The starting design is a nanobody that rests all three CDR loops against its target, a nuclear transport factor 2 family protein from Aquimarina. Every structure here is predicted, and every verdict on binding is computed from those structures rather than measured.

Target sequence: MKNLEKEANRFLDILVAGDVNAVRDIWHPDGTLEFPFSPKGAWSVEGRDNIVDYFEDAFKRKTPEKFESQSALLMADGEHLFMEFKGYLENNKNEKYTNDYCVLFQFKDDKLFKFREFYNTLIREKYEGQ

Starting binder: QVQLVETGGGLVQPGGSLKLSCAASGSTSGIFLYGWYRQAPGKQRELVATMKRGLEPRSEDSVKGRFTISRDNAKNTVYLQMNSLKPEDTAVYYCNAKALRTTIIEYWGQGTQVTVSS

Predicted complex (target, then binder):
Amino acid sequence: MKNLEKEANRFLDILVAGDVNAVRDIWHPDGTLEFPFSPKGAWSVEGRDNIVDYFEDAFKRKTPEKFESQSALLMADGEHLFMEFKGYLENNKNEKYTNDYCVLFQFKDDKLFKFREFYNTLIREKYEGQ
Amino acid sequence: QVQLVETGGGLVQPGGSLKLSCAASGSTSGIFLYGWYRQAPGKQRELVATMKRGLEPRSEDSVKGRFTISRDNAKNTVYLQMNSLKPEDTAVYYCNAKALRTTIIEYWGQGTQVTVSS
Repeated sequence: MKNLEKEANRFLDILVAGDVNAVRDIWHPDGTLEFPFSPKGAWSVEGRDNIVDYFEDAFKRKTPEKFESQSALLMADGEHLFMEFKGYLENNKNEKYTNDYCVLFQFKDDKLFKFREFYNTLIREKYEGQ
Repeated sequence: QVQLVETGGGLVQPGGSLKLSCAASGSTSGIFLYGWYRQAPGKQRELVATMKRGLEPRSEDSVKGRFTISRDNAKNTVYLQMNSLKPEDTAVYYCNAKALRTTIIEYWGQGTQVTVSS
């Protein structure tokens, strides 16, 4: 894969579109979606079918309207990309939610193999506690 | 390519109603979001209503309860029903669509004039 930042931004665009078929197309069959700093403890979604199901359900609750990239750092192995971005989302009650994200992407066999997401947990808890 | 054509604009008295149509043609299968925007003279273009794939239609606060976006999938046509029109609704109304290709691509219609005047 020649440009990991371009592929990472392509996945963010898929999320903005809420395109479940495109989620399936970009993910590796053995891929993993990870949330290591969730307030209730680390958890993950393993395997493309489970990841597709996760996003299909998530798109019903809130949708990203846009993401703004802040930085992108290609790791020395040429396989991992660390990316910072802001996310602007709105739920089905028209409540707006803005958060900051760091994500470690890994690409394998030209597919998204790892999406390890770190988000501002205090902002997330205030939003979900509402 | 997607082409958007708005129709249904015109002159209407305050309190009246108008229904705008936006016909989409071309490669429409990737469209995930339709929107109506408006631009009054000397003002910035503003969002009026949206319809995103898989979600309920939404109208912005300035027109909530008066304007409703809807869609006829069989005709690839999106509508804006405008009720209880006020002079401040006078603007050029634009149809907008966003489609996922490699990236998100945005398409605009040419606009249709709506004038609310006594």

Residues are numbered sequentially along each chain, without an antibody scheme. The binder's Phe32 (CDR1), Leu100 and Ile104 (CDR3) cover a mostly helical patch of the target formed by Asp13, Ile14, Val16, Ala17 and Asp19. In CDR2, Lys52 hydrogen-bonds to the target backbone at Val16 and Pro64, while Arg58 forms salt bridges with target Glu65 and Glu90. All edits are to the binder.

## Mutant 1: G54Y

Gly54 in CDR2 has no stable contact with the target. Once G54Y is introduced, the predicted interaction strengthens, and this mutant becomes the current lead. The tyrosine lies against target Gly18, Phe59 and Lys60, probably covering surface that glycine leaves bare. Hydrogen bonds also appear from binder Arg53 to the target's Gly18 backbone, and from the binder backbone at Arg101 and Thr102 to target Arg10.

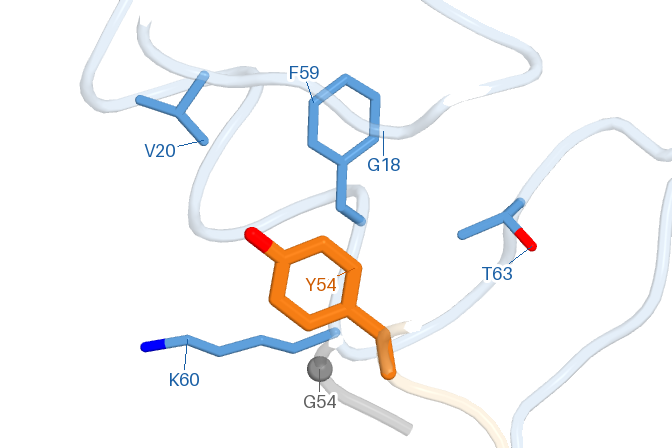
G54Y, with the old residue gray, the new side chain orange, and target Gly18, Val20, Phe59, Lys60 and Thr63 blue. The close-ups each come from a single predicted structure, whose polar contacts are dashed; a bond that most other predictions lack is treated as absent in the text.

## Mutant 2: T103G

Thr103 in CDR3 only grazes target Arg10 and Asp13. With T103G in place, the target is predicted to be engaged about as well as by the current lead, which stays. Glycine grazes the same pair, though binder Tyr54 stops packing against target Gly18. The threonine side chain seems to contribute little.

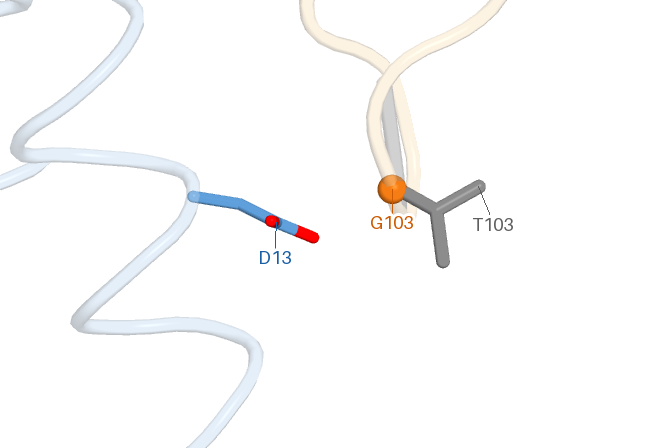
T103G beside target Asp13.

## Mutant 3: R53H, Y54H, L55F, R58A

In CDR2, Arg53 hydrogen-bonds to the target backbone at Ala17 and Gly18, and Tyr54 covers the target's Phe59 patch. Binder Leu55 leans on target Glu90 and Asn92, and binder Arg58 pairs with that glutamate. This mutant may well bind less tightly than the current lead, the prediction suggests. Neither histidine holds a contact, alanine loses the salt bridge, and CDR3 loses its bonds to target Arg10. The phenylalanine's new packing, including target Lys62 and Thr63, apparently cannot compensate.

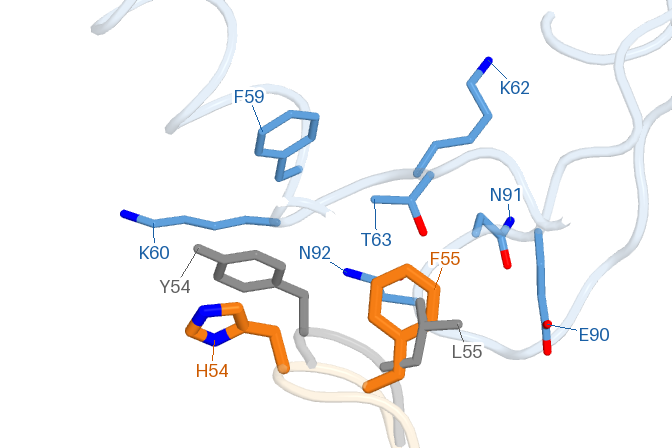
L55F and Y54H near target Phe59, Lys62, Thr63 and Asn92.

## Mutant 4: R53L, R58Y

These edits remove the CDR2 arginines that bond to the target's Ala17 and Gly18 backbone and to its Glu90. Should they be adopted, the target is expected to be held far more weakly. Binder Leu53 finds no lasting partner, and Tyr58 keeps only the packing against target Asn94. Lost polar contacts are the likely cause, though the two edits cannot be separated.

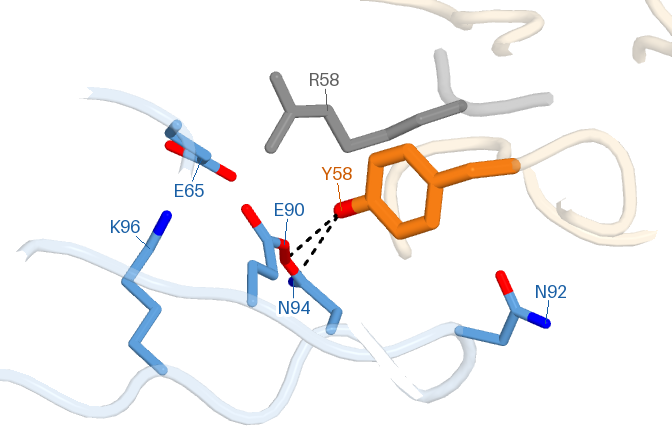
R58Y among target Glu65, Glu90, Asn94 and Lys96.

## Mutant 5: T103H

Binder Thr103 sits at the fringe of target Arg10 and Asp13. Adding T103H should make little difference to predicted binding, and the edit is not kept. Histidine touches them just as lightly, which may explain the result, although the binder's Ile104 backbone gains a hydrogen bond to target Asp13.

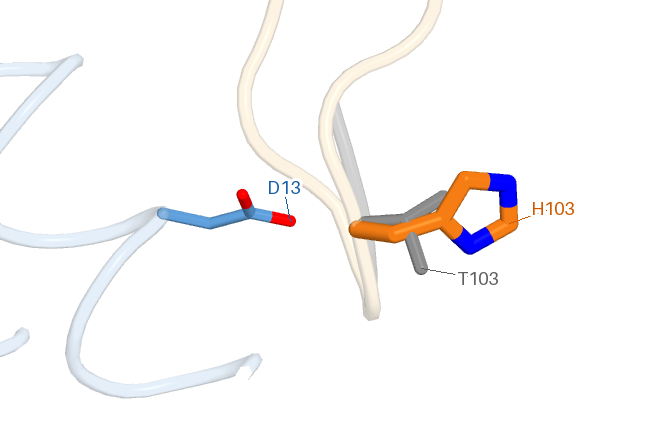
T103H beside target Asp13.

## Mutant 6: F32N, L55V

Binder Phe32 rests on target Val16 and Ala17, and binder Leu55 on target Glu90 and Asn92. After these edits, computed binding appears greatly reduced. The mutant cannot be placed reliably, so its contacts are unknown. A small polar asparagine is plausibly a poor cover for a hydrophobic patch, but the shorter valine may share the blame.

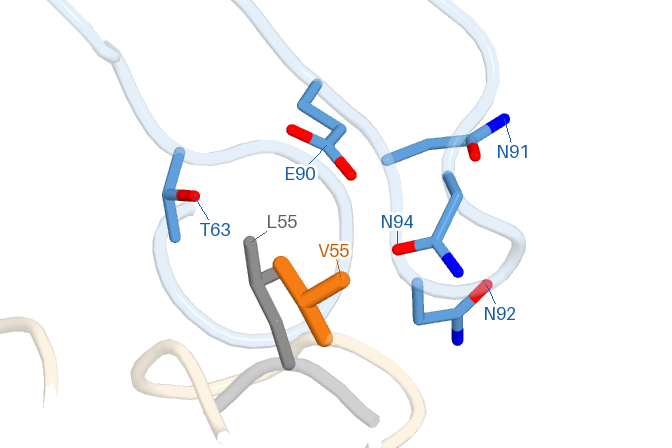
L55V near target Thr63, Glu90 and Asn92.

## Mutant 7: L55R, E106D

Binder Leu55 sets a nonpolar side chain against target Glu90 and Asn92, while Glu106 in CDR3 makes no regular contact. Once L55R and E106D are introduced, the modelled interaction strengthens, and both are carried into the current lead. Arg55 forms salt bridges with target Glu65 and Glu90, and hydrogen-bonds to the target's Asn94 and Glu90 backbone. Binder Lys52 also pairs with target Glu65, and binder Glu56 bonds to target Asn92, backbone to backbone. Since Asp106 stays out of the interface, a positive charge meeting an acidic patch is the likelier explanation, though neither edit is tested alone.

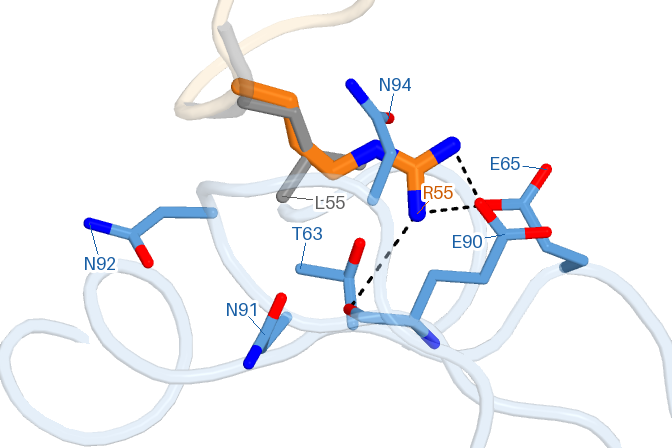
L55R among target Glu65, Glu90, Asn92 and Asn94.

## Mutant 8: F32Y, L33K, K52R, T102D

In CDR1, Phe32 covers target Val16 and Ala17, while its neighbor Leu33 has no steady partner. Binder Lys52 bonds to target Val16, Thr63, Pro64 and Glu65, and the binder's Thr102 backbone to target Arg10. With these edits in place, the target is predicted to be engaged better, so this mutant becomes the current lead. In the binder, Tyr32 and Asp102 preserve the old contacts, Arg52 keeps only the bond to target Val16, and Lys33 picks up the salt bridge with target Glu65. Binder Tyr54 now also reaches target Thr63. The rearranged charge pairing may help, but no single edit can be credited.

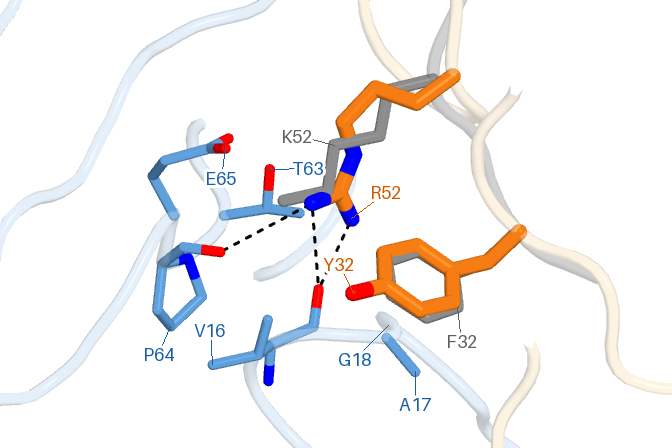
K52R and F32Y near target Val16, Ala17, Pro64 and Glu65.

## Mutant 9: Y32I, R55S, L100K, I104W

Binder Tyr32, Leu100 and Ile104 cover the target from Asp13 to Asp19, and binder Arg55 bridges target Glu65 and Glu90. By prediction, this mutant may well bind far less tightly than the current lead. No dependable pose emerges. Serine cannot form salt bridges, and added charge and bulk may spoil the fit against the helix.

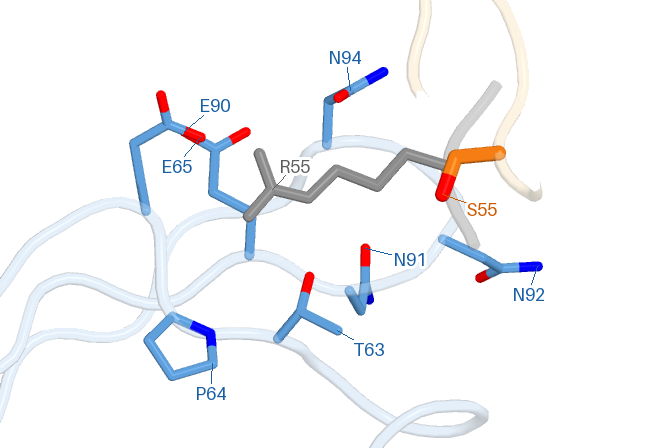
R55S laid onto the current lead's pose, near target Thr63, Glu65 and Glu90.

## Mutant 10: R53Y, T103W

Binder Arg53 bonds to the target backbone at Ala17 and Gly18, while binder Thr103 brushes target Arg10 and Asp13. Should these edits be adopted, the target is expected to be held more weakly. Tryptophan packs against target Lys6 and Arg10, and the binder's Ile104 backbone bonds to target Asp13, but the new tyrosine holds nothing steadily. Losing the arginine's hydrogen bonds probably outweighs the gains.

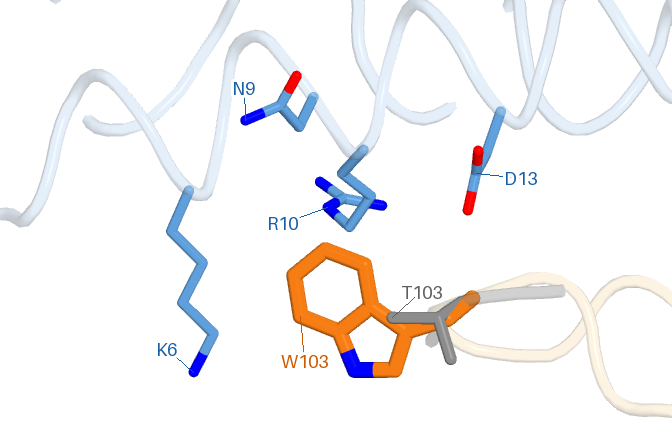
T103W beside target Lys6, Asn9, Arg10 and Asp13.

## Mutant 11: Y32L, R55K, R58S, L100A

Binder Tyr32 and Leu100 meet the target helix around Ala17. In CDR2, Arg55 pairs with target Glu65 and Glu90, and Arg58 now just leans on target Asn94, close to the target's like-charged Lys96. Adding these edits should make predicted binding much weaker. The pose is too uncertain to read. Lysine preserves the charge at position 55, so reduced packing or the loss of arginine's hydrogen-bonding geometry may be responsible.

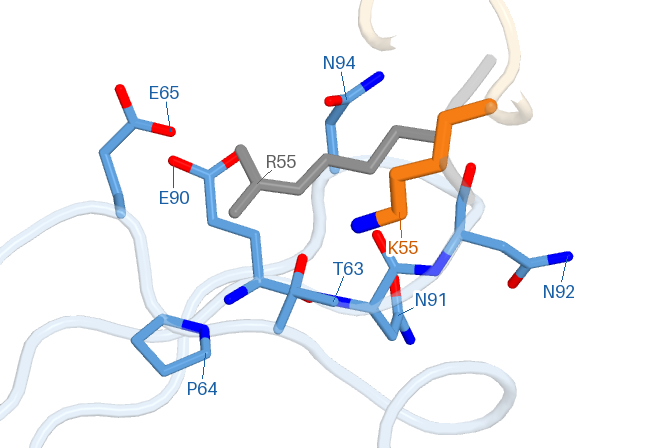
R55K laid onto the current lead's pose, near target Thr63, Glu65 and Glu90.

## Mutant 12: R52I, Y54H

Binder Arg52 bonds to the target's Val16 backbone. Binder Tyr54 bonds to the target's Gly18 backbone and lies against its Phe59, Lys60 and Thr63. After these edits, computed binding appears sharply reduced. Isoleucine merely skims target Glu65, and histidine keeps target Gly18 and Phe59 but misses Lys60 and Thr63. Binder Arg53 trades its bond to target Gly18 for a salt bridge with target Asp19. Lost backbone bonds and a smaller ring could both contribute.

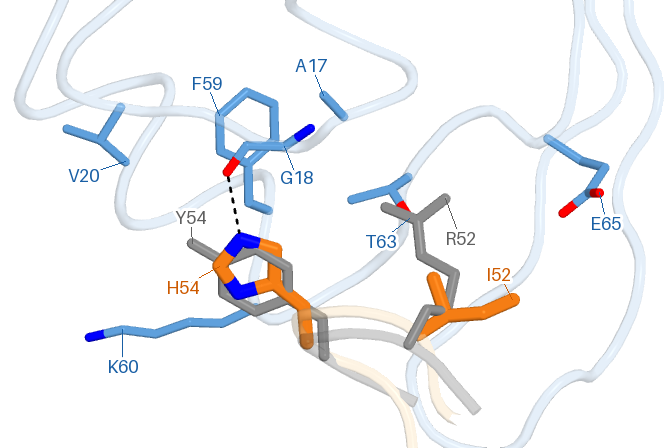
Y54H and R52I near target Gly18, Phe59, Lys60 and Glu65.

## Mutant 13: R53Q, Y54F, R55W, R58M

Binder Arg53 and Tyr54 grip the target backbone around Gly18, while binder Arg55 and Arg58 face the target's Glu90 and Asn94 region. Once these edits are introduced, the predicted interaction weakens greatly. The glutamine and phenylalanine lose steady contact, and binder Glu56 leaves the target's Asn92 loop. Tryptophan and methionine find new packing and binder Lys33 gains a salt bridge with target Glu90, but those at position 55 are gone. CDR2 seems to settle differently without its polar anchors.

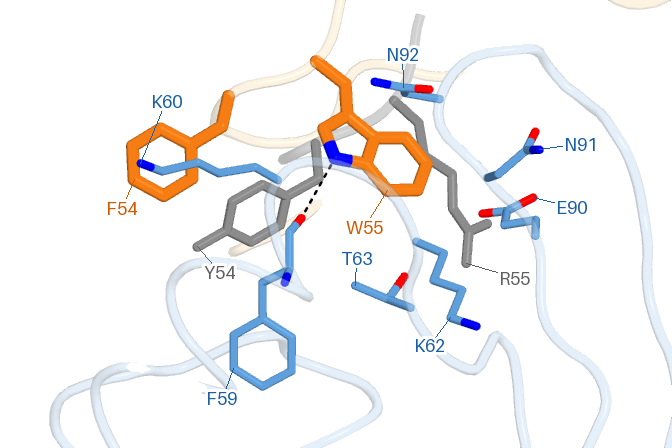
R55W and Y54F near target Phe59, Lys62, Glu90 and Asn92.

## Mutant 14: Y54K, E56D, R101Y, D102N

Binder Tyr54 covers the target's Phe59 patch, binder Glu56 follows the target from Asn92 to Asn94, and the CDR3 backbone at Arg101 and Asp102 holds target Arg10. With these edits in place, the target is predicted to be engaged far worse than by the current lead. Among the new residues, only Asn102 keeps even a faint contact, with target Arg10. Binder Arg53 and Arg55 also lose bonds to the target backbone, suggesting that the disruption spreads along CDR2.

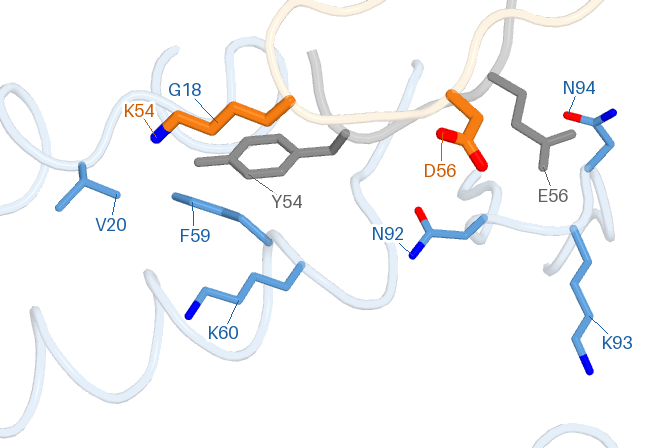
Y54K and E56D near target Gly18, Phe59, Asn92 and Lys93.

## Mutant 15: Y54N, E56W, R101Q, I104N

Binder Tyr54, Glu56 and Arg101 meet the target around Phe59, Asn92 and Arg10 respectively, and binder Ile104 rests on target Asp13 and Val16. As modelled, this mutant may well bind much less tightly than the current lead. In CDR2, Asn54 and Trp56 both disengage. In CDR3, Gln101 keeps its backbone bond, and Asn104 bonds to target Asp13 but leaves target Val16. The CDR2 losses plausibly matter most.

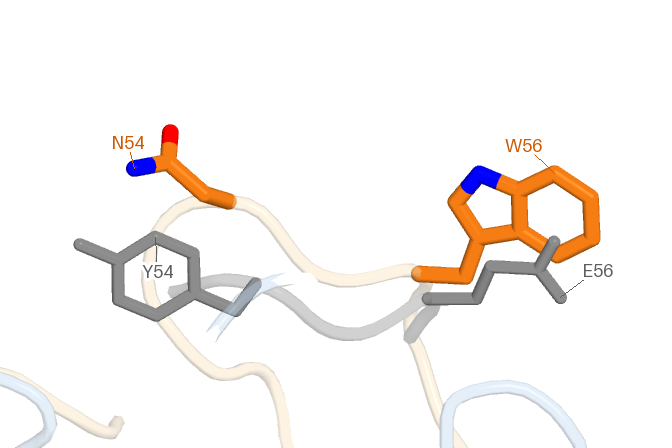
Y54N and E56W, with the old binder laid onto the new pose and no target residue near enough to draw.

## Mutant 16: Y32R

Binder Tyr32 lays its ring on target Val16 and Ala17. Should Y32R be adopted, the target is expected to be held far more weakly. No trustworthy pose remains. This single edit isolates position 32, where a flexible, charged side chain probably suits the nonpolar surface poorly.

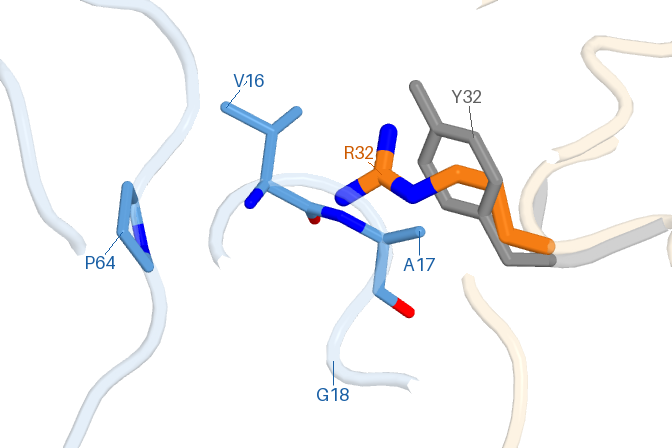
Y32R laid onto the current lead's pose, near target Val16, Ala17, Gly18 and Pro64.

## The design and its target

The best design overall is mutant 8, which carries F32Y, L33K, K52R, G54Y, L55R, T102D and E106D and is predicted to bind far better than the start.

Final binder: QVQLVETGGGLVQPGGSLKLSCAASGSTSGIYKYGWYRQAPGKQRELVATMRRYREPRSEDSVKGRFTISRDNAKNTVYLQMNSLKPEDTAVYYCNAKALRDTIIDYWGQGTQVTVSS

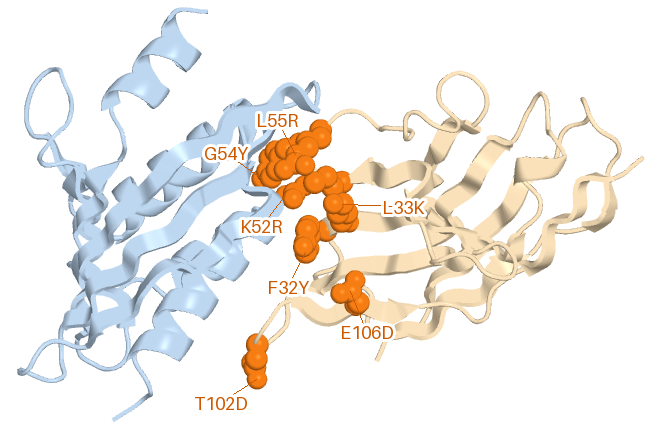
The final complex, with the target pale blue, the binder pale orange, and side chains that differ from the start as orange spheres.

The predictions favor a hydrophobic cover for the target helix at Val16 and Ala17. Binder position 32 accepts phenylalanine or tyrosine, and every mutant lacking that ring loses a reliable pose, although only arginine is tested alone. Binder Leu100 and Ile104 complete the cover and seem best left nonpolar. Position 103 tolerates glycine or histidine without benefit.

In CDR2, the clearest preference is for tyrosine at 54, against target Gly18, Phe59 and Lys60. Combined edits also point to hydrogen-bond donors for the target backbone (lysine or arginine at 52, arginine at 53) and to keeping Glu56 along the target's Asn92 loop. Target Glu65 and Glu90 appear to want positive partners, supplied by binder Arg55 and Lys33. The predictions discourage putting arginine at 32, replacing Tyr54, or trading the CDR2 arginines for uncharged side chains, even when those find new packing.